Minibinder variants against a Methylomonas glycine cleavage system transcriptional repressor

The binder covered a patch of β-strands, the loops beside them and part of a helix on the glycine cleavage system transcriptional repressor from Methylomonas. This surface mixed hydrophobic side chains with acidic ones. All structures were computed, and every verdict on binding came from a prediction of interface quality, with nothing measured.

Target sequence, possibly one domain of the protein: MQLAITVLGNKTDGFIAEMLSAISACHCSVLEFRTSNLTEITSAYAVIDGNWNHVAKLEGLLEIMRTRFQVQIIFFRPQESPPVSMPNEGVPYTLETISMEKKDLLFALTSFLLDRGIFIDEINANLHPAMLFDNQIFSSRFTLLVPPDVRILSLREEFMDFCDNLNIDAILEPIKR

Starting binder, 63 residues in three helices: SGRELARLFRLASAVMITGSERWKQLVLRHYRANPDDPDMARMIEKFKSLYDDPEFNARLRAI

Backbone model:
């Protein structure tokens, strides 16, 4: 069975290490794990797999850690049925963007992609202080899944026009191995 | 022009943030298109002072 775990709180030393230790000690496997150390915030997301007894023990250990580390922990049990909206076949792409404007940028980008049937797997975005001309730079990186019925050359043309209108510089490339 | 200079600024910033070869190629292409523009030349010199990559700086000098 799977369990999703989300953690949010003030930055604290050793929480991530103890969380991973607890998962291991309960004989659970990590299927996904994401954490950020960019600010004074502890943030983690995990999907783990284990049997009923192991998952219940893990939940109990993590409840104790909630108080000890003064973090918020949320547990969620994913549905077993695969979503029918996922494409049968799709080409994975990366989209990287650079802009000086940050207001509503991610909303505009996601609206453009979703309106055209593009699946968004992951988004990472950061505001960077730039030493050049005392400006701020907003960067984003998307992992996309482009369905086979989407015409990529038409998508690229529309996207480049969209970016030009918003003063966004972007690179949209397939993921190669 | 101001629009071209703003684009060069964004592309240079992308190189500093990512270090990506694709972004470096875009900077080089954009600068090659405007090699005699004194505003672009000043911006490239400022970029080189902030981004310490000798191989990329050699590629800029070859323009």
């Amino acid at each position: 069975m799977q369990l999703a775990i989300t953690v949010l709180g003030n930055k604290t030393d050793g929480f991530i290490a103890e969380m991973l230790s607890a998962i291991s000690a309960c004989h659970c496997s990590v299927l996904e794990f994401r954490t950020s150390n960019l600010t004074e915030i502890t943030s983690a997301y995990a999907v783990i797999d284990g049997n009923w007894n192991h998952v219940a023990k893990l939940e109990g250990l993590l409840e104790i850690m909630r108080t000890r580390f003064q973090v918020q922990i949320i547990f969620f049990r994913p549905q077993e049925s695969p979503p029918v909206s996922m494409p049968n076949e799709g080409v994975p792409y990366t989209l990287e963007t650079i802009s000086m404007e940050k207001k509503d940028l991610l909303f505009a980008l996601t609206s453009f992609l979703l309106d055209r049937g593009i699946f968004i797997d992951e988004i990472n975005a950061n505001l960077h202080p730039a030493m050049l001309f005392d400006n701020q730079i907003f960067s984003s990186r998307f992992t996309l899944l482009v369905p086979p019925d989407v015409r990529i050359l038409s998508l690229r043309e529309e996207f480049m026009d969209f970016c030009d209108n918003l003063n966004i510089d972007a690179i949209l490339e397939p993921i190669k191995r | 022009s101001g629009r071209e200079l703003a684009r060069l600024f964004r592309l240079a910033s992308a190189v500093m943030i990512t270090g990506s070869e694709r972004w470096k190629q875009l900077v080089l292409r954009h600068y090659r298109a405007n090699p005699d523009d004194p505003d672009m030349a000043r911006m490239i010199e400022k970029f080189k002072s902030l981004y310490d990559d000798p191989e990329f700086n050699a590629r800029l000098r070859a323009i």

Each variant carried one replacement and was compared with the parent, the best design up to that point.

1. Arg22Ala, in the binder's second helix, was predicted to be helpful. The arginine had lain against the target's Ile171 and Glu173 and formed a salt bridge with the glutamate. Alanine gave up that bridge and only grazed Ile171, so the contacts did not explain the gain. An exposed salt bridge may repay little of the cost of ordering a long, flexible side chain. This variant became the parent.

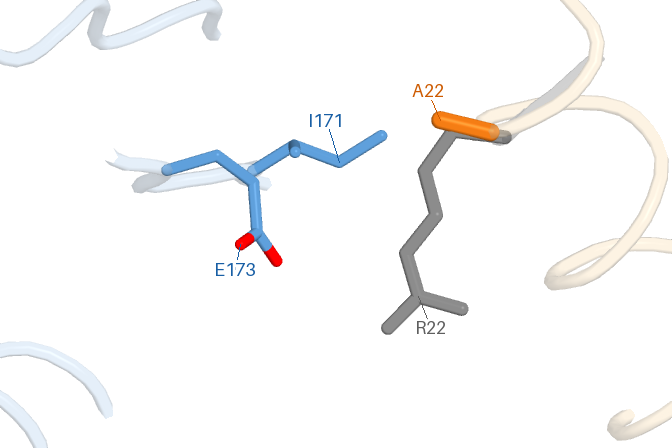
Arg22Ala beside target Ile171 and Glu173, with the old side chain in gray, the new one in orange and target residues in blue. Each close-up shows one of several predicted models, with close polar atoms joined by dashes; a bond that most other predictions lack is treated as absent in the text.

2. Phe9Tyr, in the first helix, was predicted to be harmful. The phenylalanine had nestled among the target's Met100, Leu132, Phe133, Asn135 and Ile137. Tyrosine kept the hydrophobic contacts and met Asn135 through a hydrogen bond to its backbone. That bond may not have compensated for bringing a hydroxyl into largely nonpolar surroundings. The parent kept Phe9.

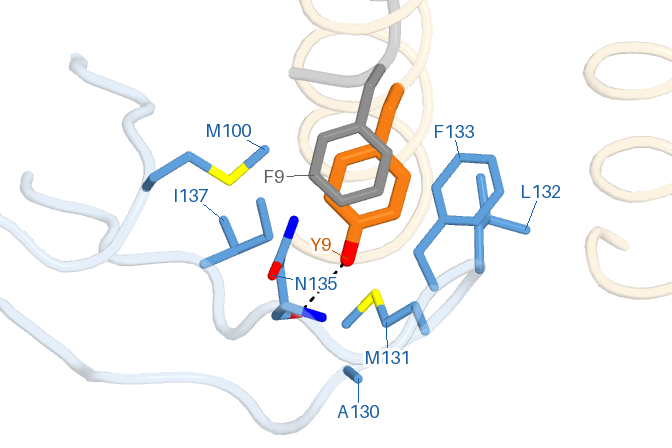
Phe9Tyr with target Met100, Leu132, Phe133, Asn135 and Ile137.

3. Arg10His, at the next position along the helix, was predicted to be very harmful. The arginine had touched the target's Ser99, Asn167 and Asp169, with a hydrogen bond to the Asn167 backbone and a salt bridge to Asp169. The variant could not be placed reliably on the target. Histidine is shorter and mostly neutral, so it probably could not stand in for that charge pairing. Arg10 stayed.

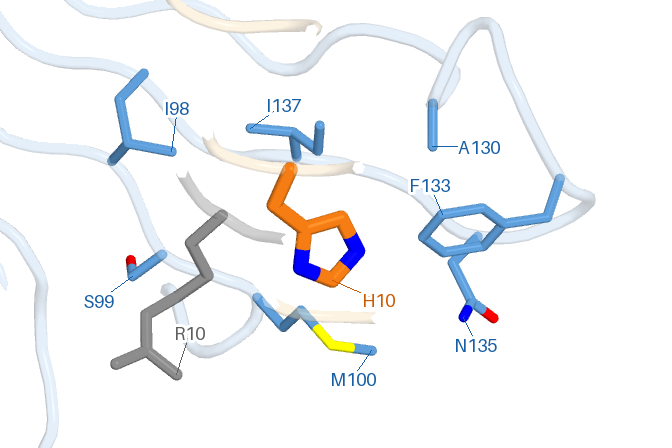
Arg10His near target Ile98, Ser99, Met100 and Ile137.

4. For Leu26Arg, in the second helix, the prediction was strongly harmful. Leucine had rested against Ile171 on a target strand, a simple pairing of branched hydrocarbon side chains. With arginine there was no trustworthy model of the complex. A long, charged group was plausibly a poor cover for the isoleucine, and the replacement was dropped.

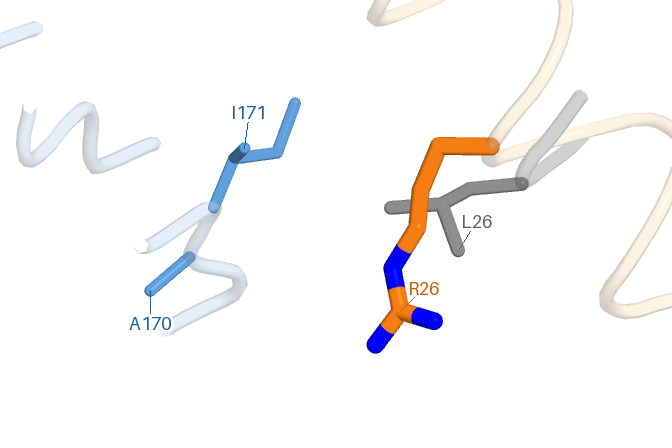
Leu26Arg next to target Ala170 and Ile171.

5. Arg10Tyr was predicted to do great harm. The parent's arginine had reached the target's Asp169 side chain and Asn167 backbone, whereas the tyrosine variant had no dependable binding position. Tyrosine offers bulk and a hydrogen-bonding group, but it lacks the positive charge and flexibility that these partners seemed to need. The parent was unchanged.

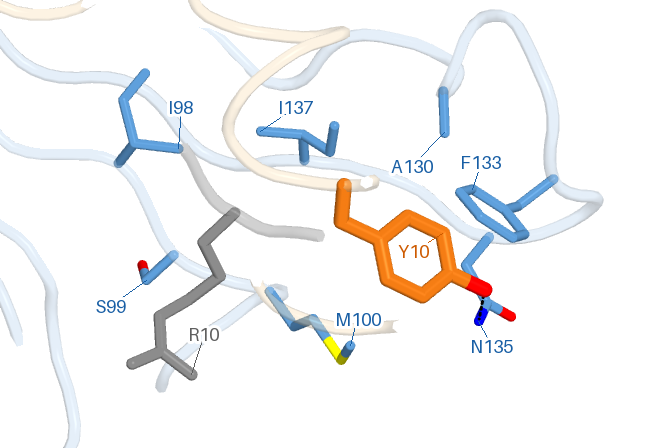
Arg10Tyr near target Ile98, Ser99, Met100 and Ile137.

6. Ala14Met, in the first helix, came out as very harmful in the prediction. Alanine's methyl group had sat directly against the target's Ile98, and the methionine variant gave no credible complex. Although methionine is also hydrophobic, the helix probably approached the strand too closely to leave room for it. Ala14 was retained.

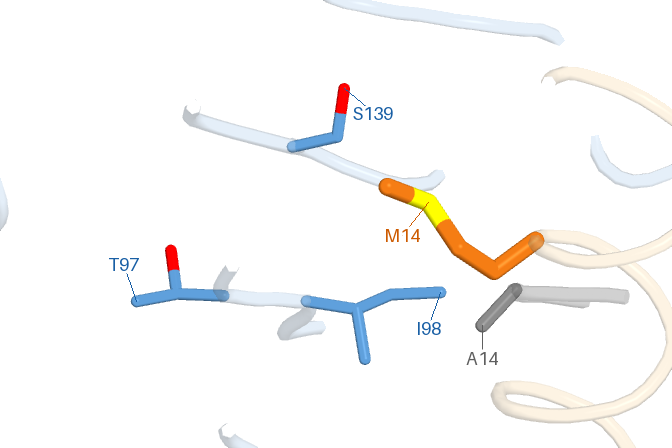
Ala14Met with target Thr97, Ile98 and Ser139.

7. Arg10Ser was predicted to be severely harmful. How this variant would sit on the target remained uncertain. Serine is polar but short and uncharged, and was unlikely to span the distance that arginine had covered to the target's Asn167 and Asp169. Harm from so small a residue suggested that crowding alone did not explain the sensitivity of this position. It was not adopted.

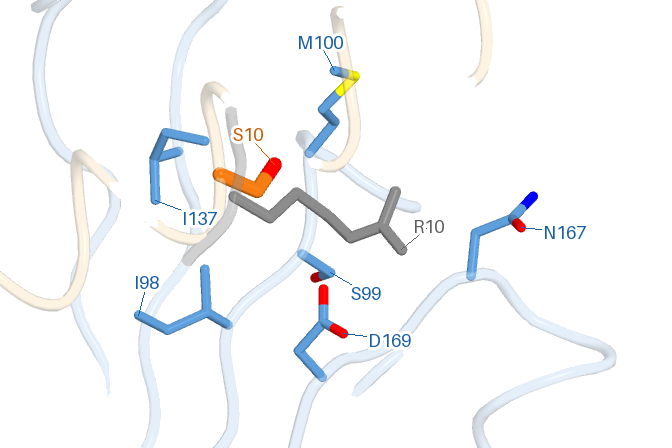
Arg10Ser laid onto the parent's pose, with target Ser99, Asn167 and Asp169.

8. A harmful effect was predicted for Phe9Met. Of the phenylalanine's partners on the target (Met100, Leu132, Phe133, Asn135 and Ile137), methionine kept only Phe133. Elsewhere, the binder's Phe47 gained contact with target Leu132, but its Arg7 lost the salt bridge to Asp164 and its Arg10 lost both packing and hydrogen bonding with Asn167. Together with the tyrosine result, this suggested that the site preferred a broad, nonpolar ring, which may also have steadied the helix. Phe9 stayed.

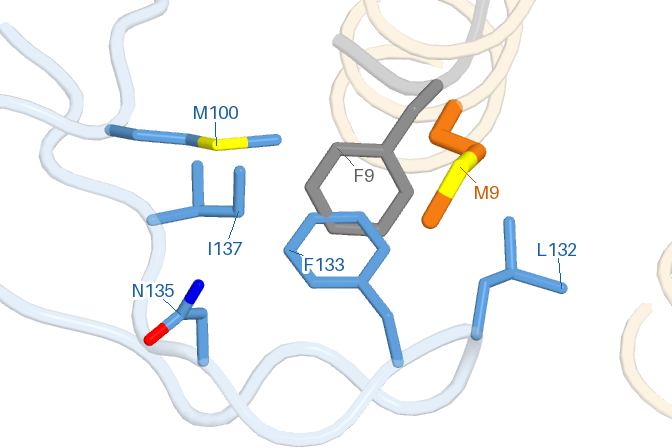
Phe9Met among target Met100, Leu132, Phe133, Asn135 and Ile137.

9. Ile17Glu, farther along the first helix, was predicted to be highly harmful. Isoleucine had fitted against the target's His128, Met131 and Ile137. The glutamate variant yielded no convincing arrangement of the two proteins. A carboxylate there would likely have had to shed water beside mostly nonpolar neighbors, on a surface that already carried negative charge. The parent kept Ile17.

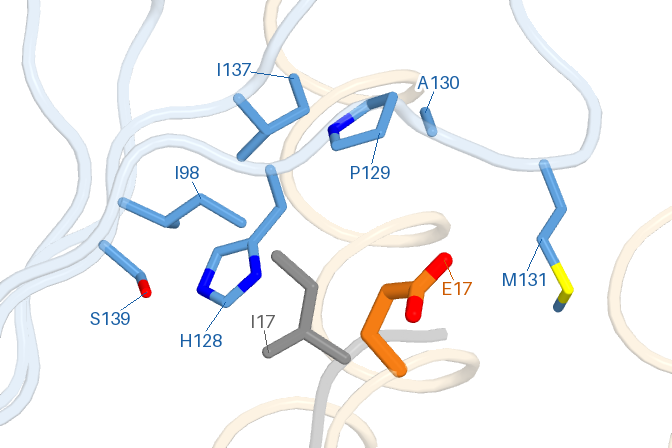
Ile17Glu with target Ile98, His128, Met131 and Ile137.

10. The prediction marked Arg7Gln, in the first helix, as very harmful. Arginine had formed salt bridges with the target's Asp164 and Asp169, linking a helix residue to a strand residue. With glutamine, the binder's placement was unreliable. An amide can donate hydrogen bonds, but these aspartates apparently called for a full positive charge with longer reach. Arg7 remained.

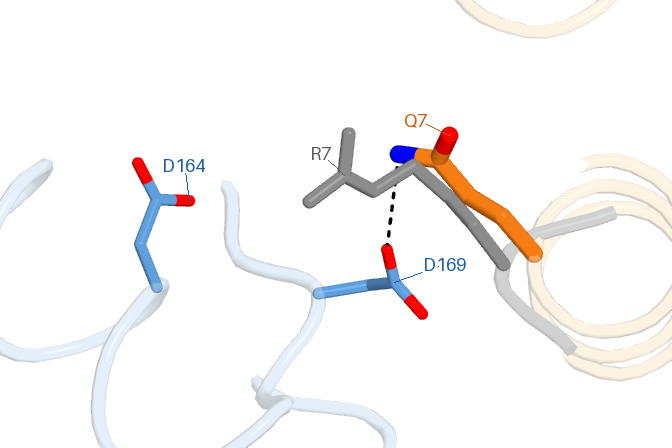
Arg7Gln beside target Asp164 and Asp169.

11. Ala12Val, also in the first helix, was predicted to be helpful. Alanine had only brushed Leu132 in a target loop, and valine did the same. The extra hydrophobic bulk may have improved the fit at the rim or within the binder, but the contacts showed no clear cause. The new parent carried Arg22Ala and Ala12Val.

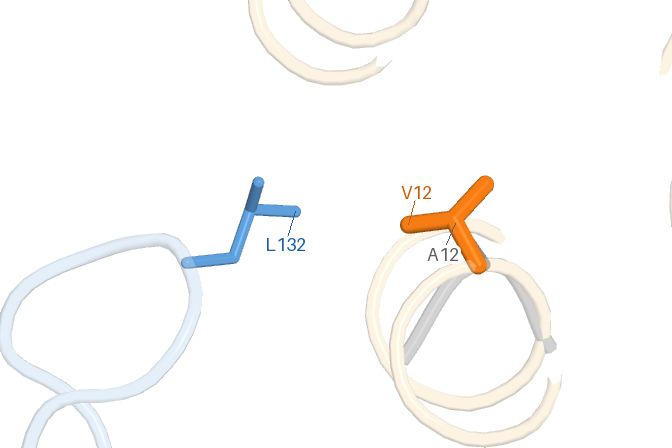
Ala12Val near target Leu132.

12. Ser13Thr, one residue farther on, was predicted to be very harmful. Both side chains touched the target's Ile137, but other contacts disappeared: binder Phe9 with target Asn135, binder Arg10 with target Ile98, and binder Ile17 with target Met131. These losses on either side of the replacement suggested that threonine's added methyl group had nudged the helix out of a tight seat. Ser13 was kept.

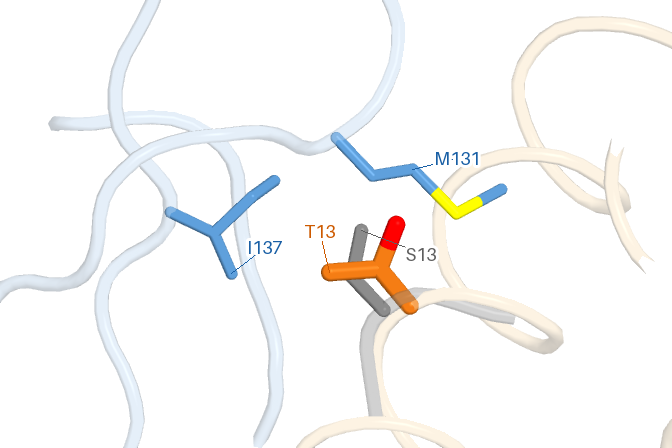
Ser13Thr with target Met131 and Ile137.

13. Arg10Tyr, now made in the Val12 parent, was again predicted to be strongly harmful. Here arginine had run alongside the target's Ile98, Ser99, Met100, Asn167 and Asp169, keeping its salt bridge to Asp169. Tyrosine once more left the complex poorly defined. This parent lacked the hydrogen bond to Asn167, which pointed to charge and reach as the more important properties. The variant was set aside.

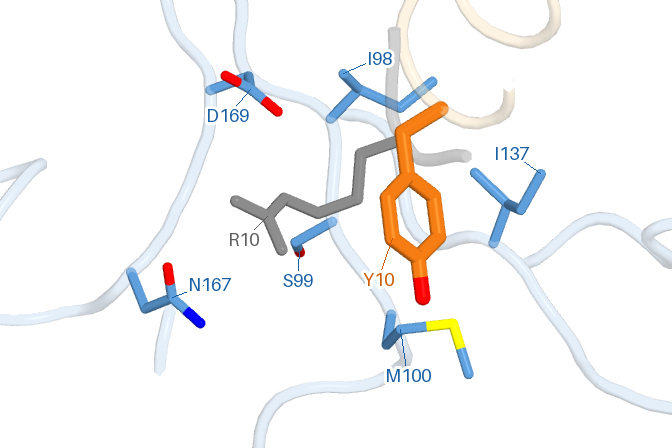
Arg10Tyr with target Ile98, Ser99, Met100, Asn167 and Asp169.

14. Great harm was predicted for Arg10Thr. No reliable complex emerged to compare with the arginine's run of target contacts from Ile98 to Asp169. Like serine, threonine is short and neutral, and it presumably left the aspartate without this charge partner. Its branching near the backbone is also unfavorable in a helix. The parent stood.

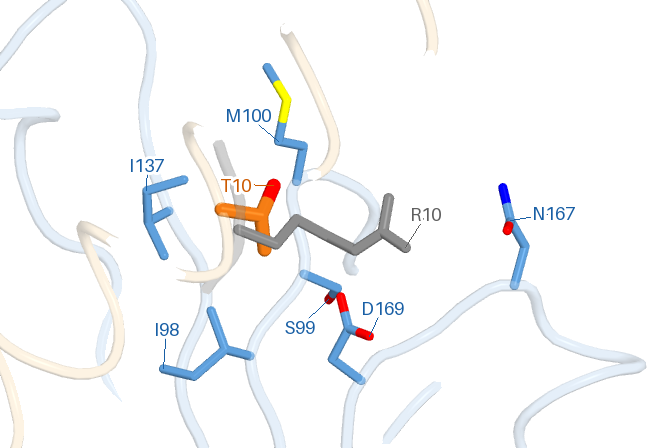
Arg10Thr with target Ile98, Ser99, Met100, Asn167 and Asp169.

15. Leu50Asn, in the third helix, was predicted to be helpful. Leucine had leaned on the target's Leu132, and asparagine preserved the contact. A polar residue may suit a partly exposed position beside a loop, although the unchanged contact left the benefit unexplained. Leu50Asn joined Arg22Ala and Ala12Val in the parent.

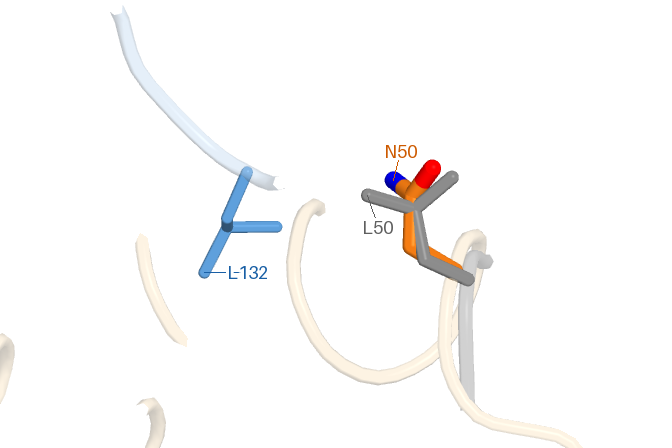
Leu50Asn beside target Leu132.

16. Arg10His, repeated in the Asn50 parent, was predicted to be very harmful. This time its contacts could be followed. Histidine touched the target's Ile98, Ser99 and Asp169, and hydrogen bonded to Asp169 and the Met100 backbone. Arginine's salt bridge to Asp169 was gone, as were its contact and backbone hydrogen bond with Asn167. Hydrogen bonds alone thus seemed a poor substitute for a long, positively charged side chain, consistent with every other replacement here. Arg10 was retained.

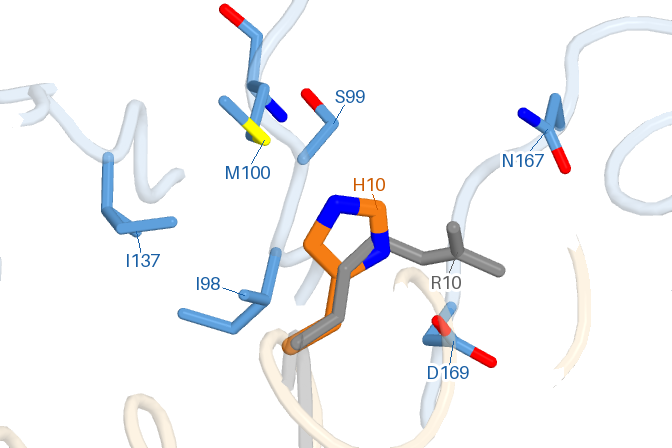
Arg10His with target Ile98, Ser99, Met100, Asn167 and Asp169.

17. Leu26Arg, made in this same parent, was predicted to be severely harmful. Arginine kept leucine's contact with the target's Ile171 and added a salt bridge to Asp169 and a hydrogen bond to the Ala170 backbone. Meanwhile, the binder's Arg10 lost its hydrogen bond to the Asn167 backbone. Asp169 was already paired with the binder's Arg7 and Arg10, so another arginine may have crowded like charges while covering Ile171 less well. Leu26 stayed.

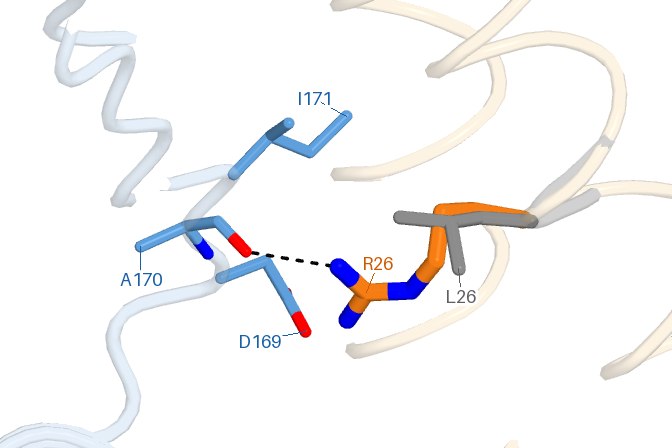
Leu26Arg with target Asp169, Ala170 and Ile171.

18. Trp23Tyr, in the second helix, was predicted to be highly harmful. Tryptophan had spread across the target's Glu96, Ile98, Asp169, Ala170 and Ile171 and donated a hydrogen bond to Glu96. The tyrosine variant could not be positioned with any certainty. Its smaller ring and differently placed donor probably could not cover the strands and reach the glutamate at once. The parent kept Trp23.

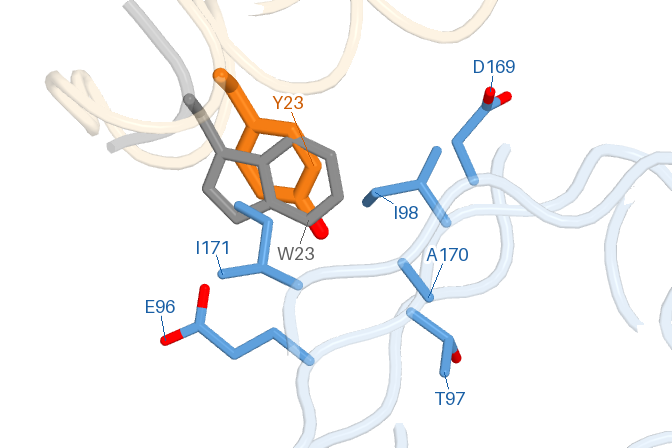
Trp23Tyr with target Glu96, Ile98, Asp169, Ala170 and Ile171.

The best design overall was variant 15, carrying Ala12Val, Arg22Ala and Leu50Asn. It was predicted to bind far better than the starting design, and its interface was modelled with confidence.

Final binder: SGRELARLFRLVSAVMITGSEAWKQLVLRHYRANPDDPDMARMIEKFKSNYDDPEFNARLRAI

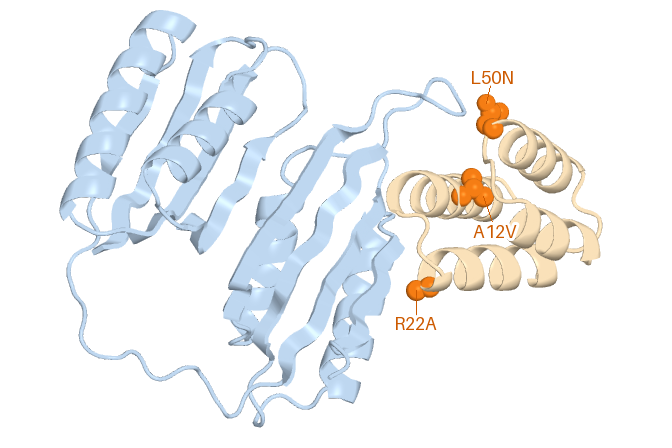
The whole final complex, with the target in pale blue, the binder in pale orange and the side chains that differ from the start as orange spheres.

On this target, the predictions favored a binder that met the acidic residues with long, positive side chains: Arg7 against target Asp164 and Asp169, and Arg10 against Asp169 and the Asn167 backbone. They favored closely matched hydrophobic shapes alongside these. Binder Phe9 lay among target Met100, Phe133 and Ile137, binder Ile17 against His128 and Ile137, and binder Leu26 against Ile171. The large ring of binder Trp23 covered the strands while hydrogen bonding to target Glu96. Small residues were preferred at binder positions 13 and 14, facing target Ile137 and Ile98.

The predicted gains came at more peripheral positions, from valine at 12, alanine at 22 and asparagine at 50, with no clear explanation in the contacts. The predictions argued against neutral residues at 7 or 10, extra bulk at 13 or 14, charged residues at 17 or 26, and even close substitutes for the rings at 9 and 23. They also gave no reason to add hydrogen bonds or salt bridges at the expense of a side chain that already fitted.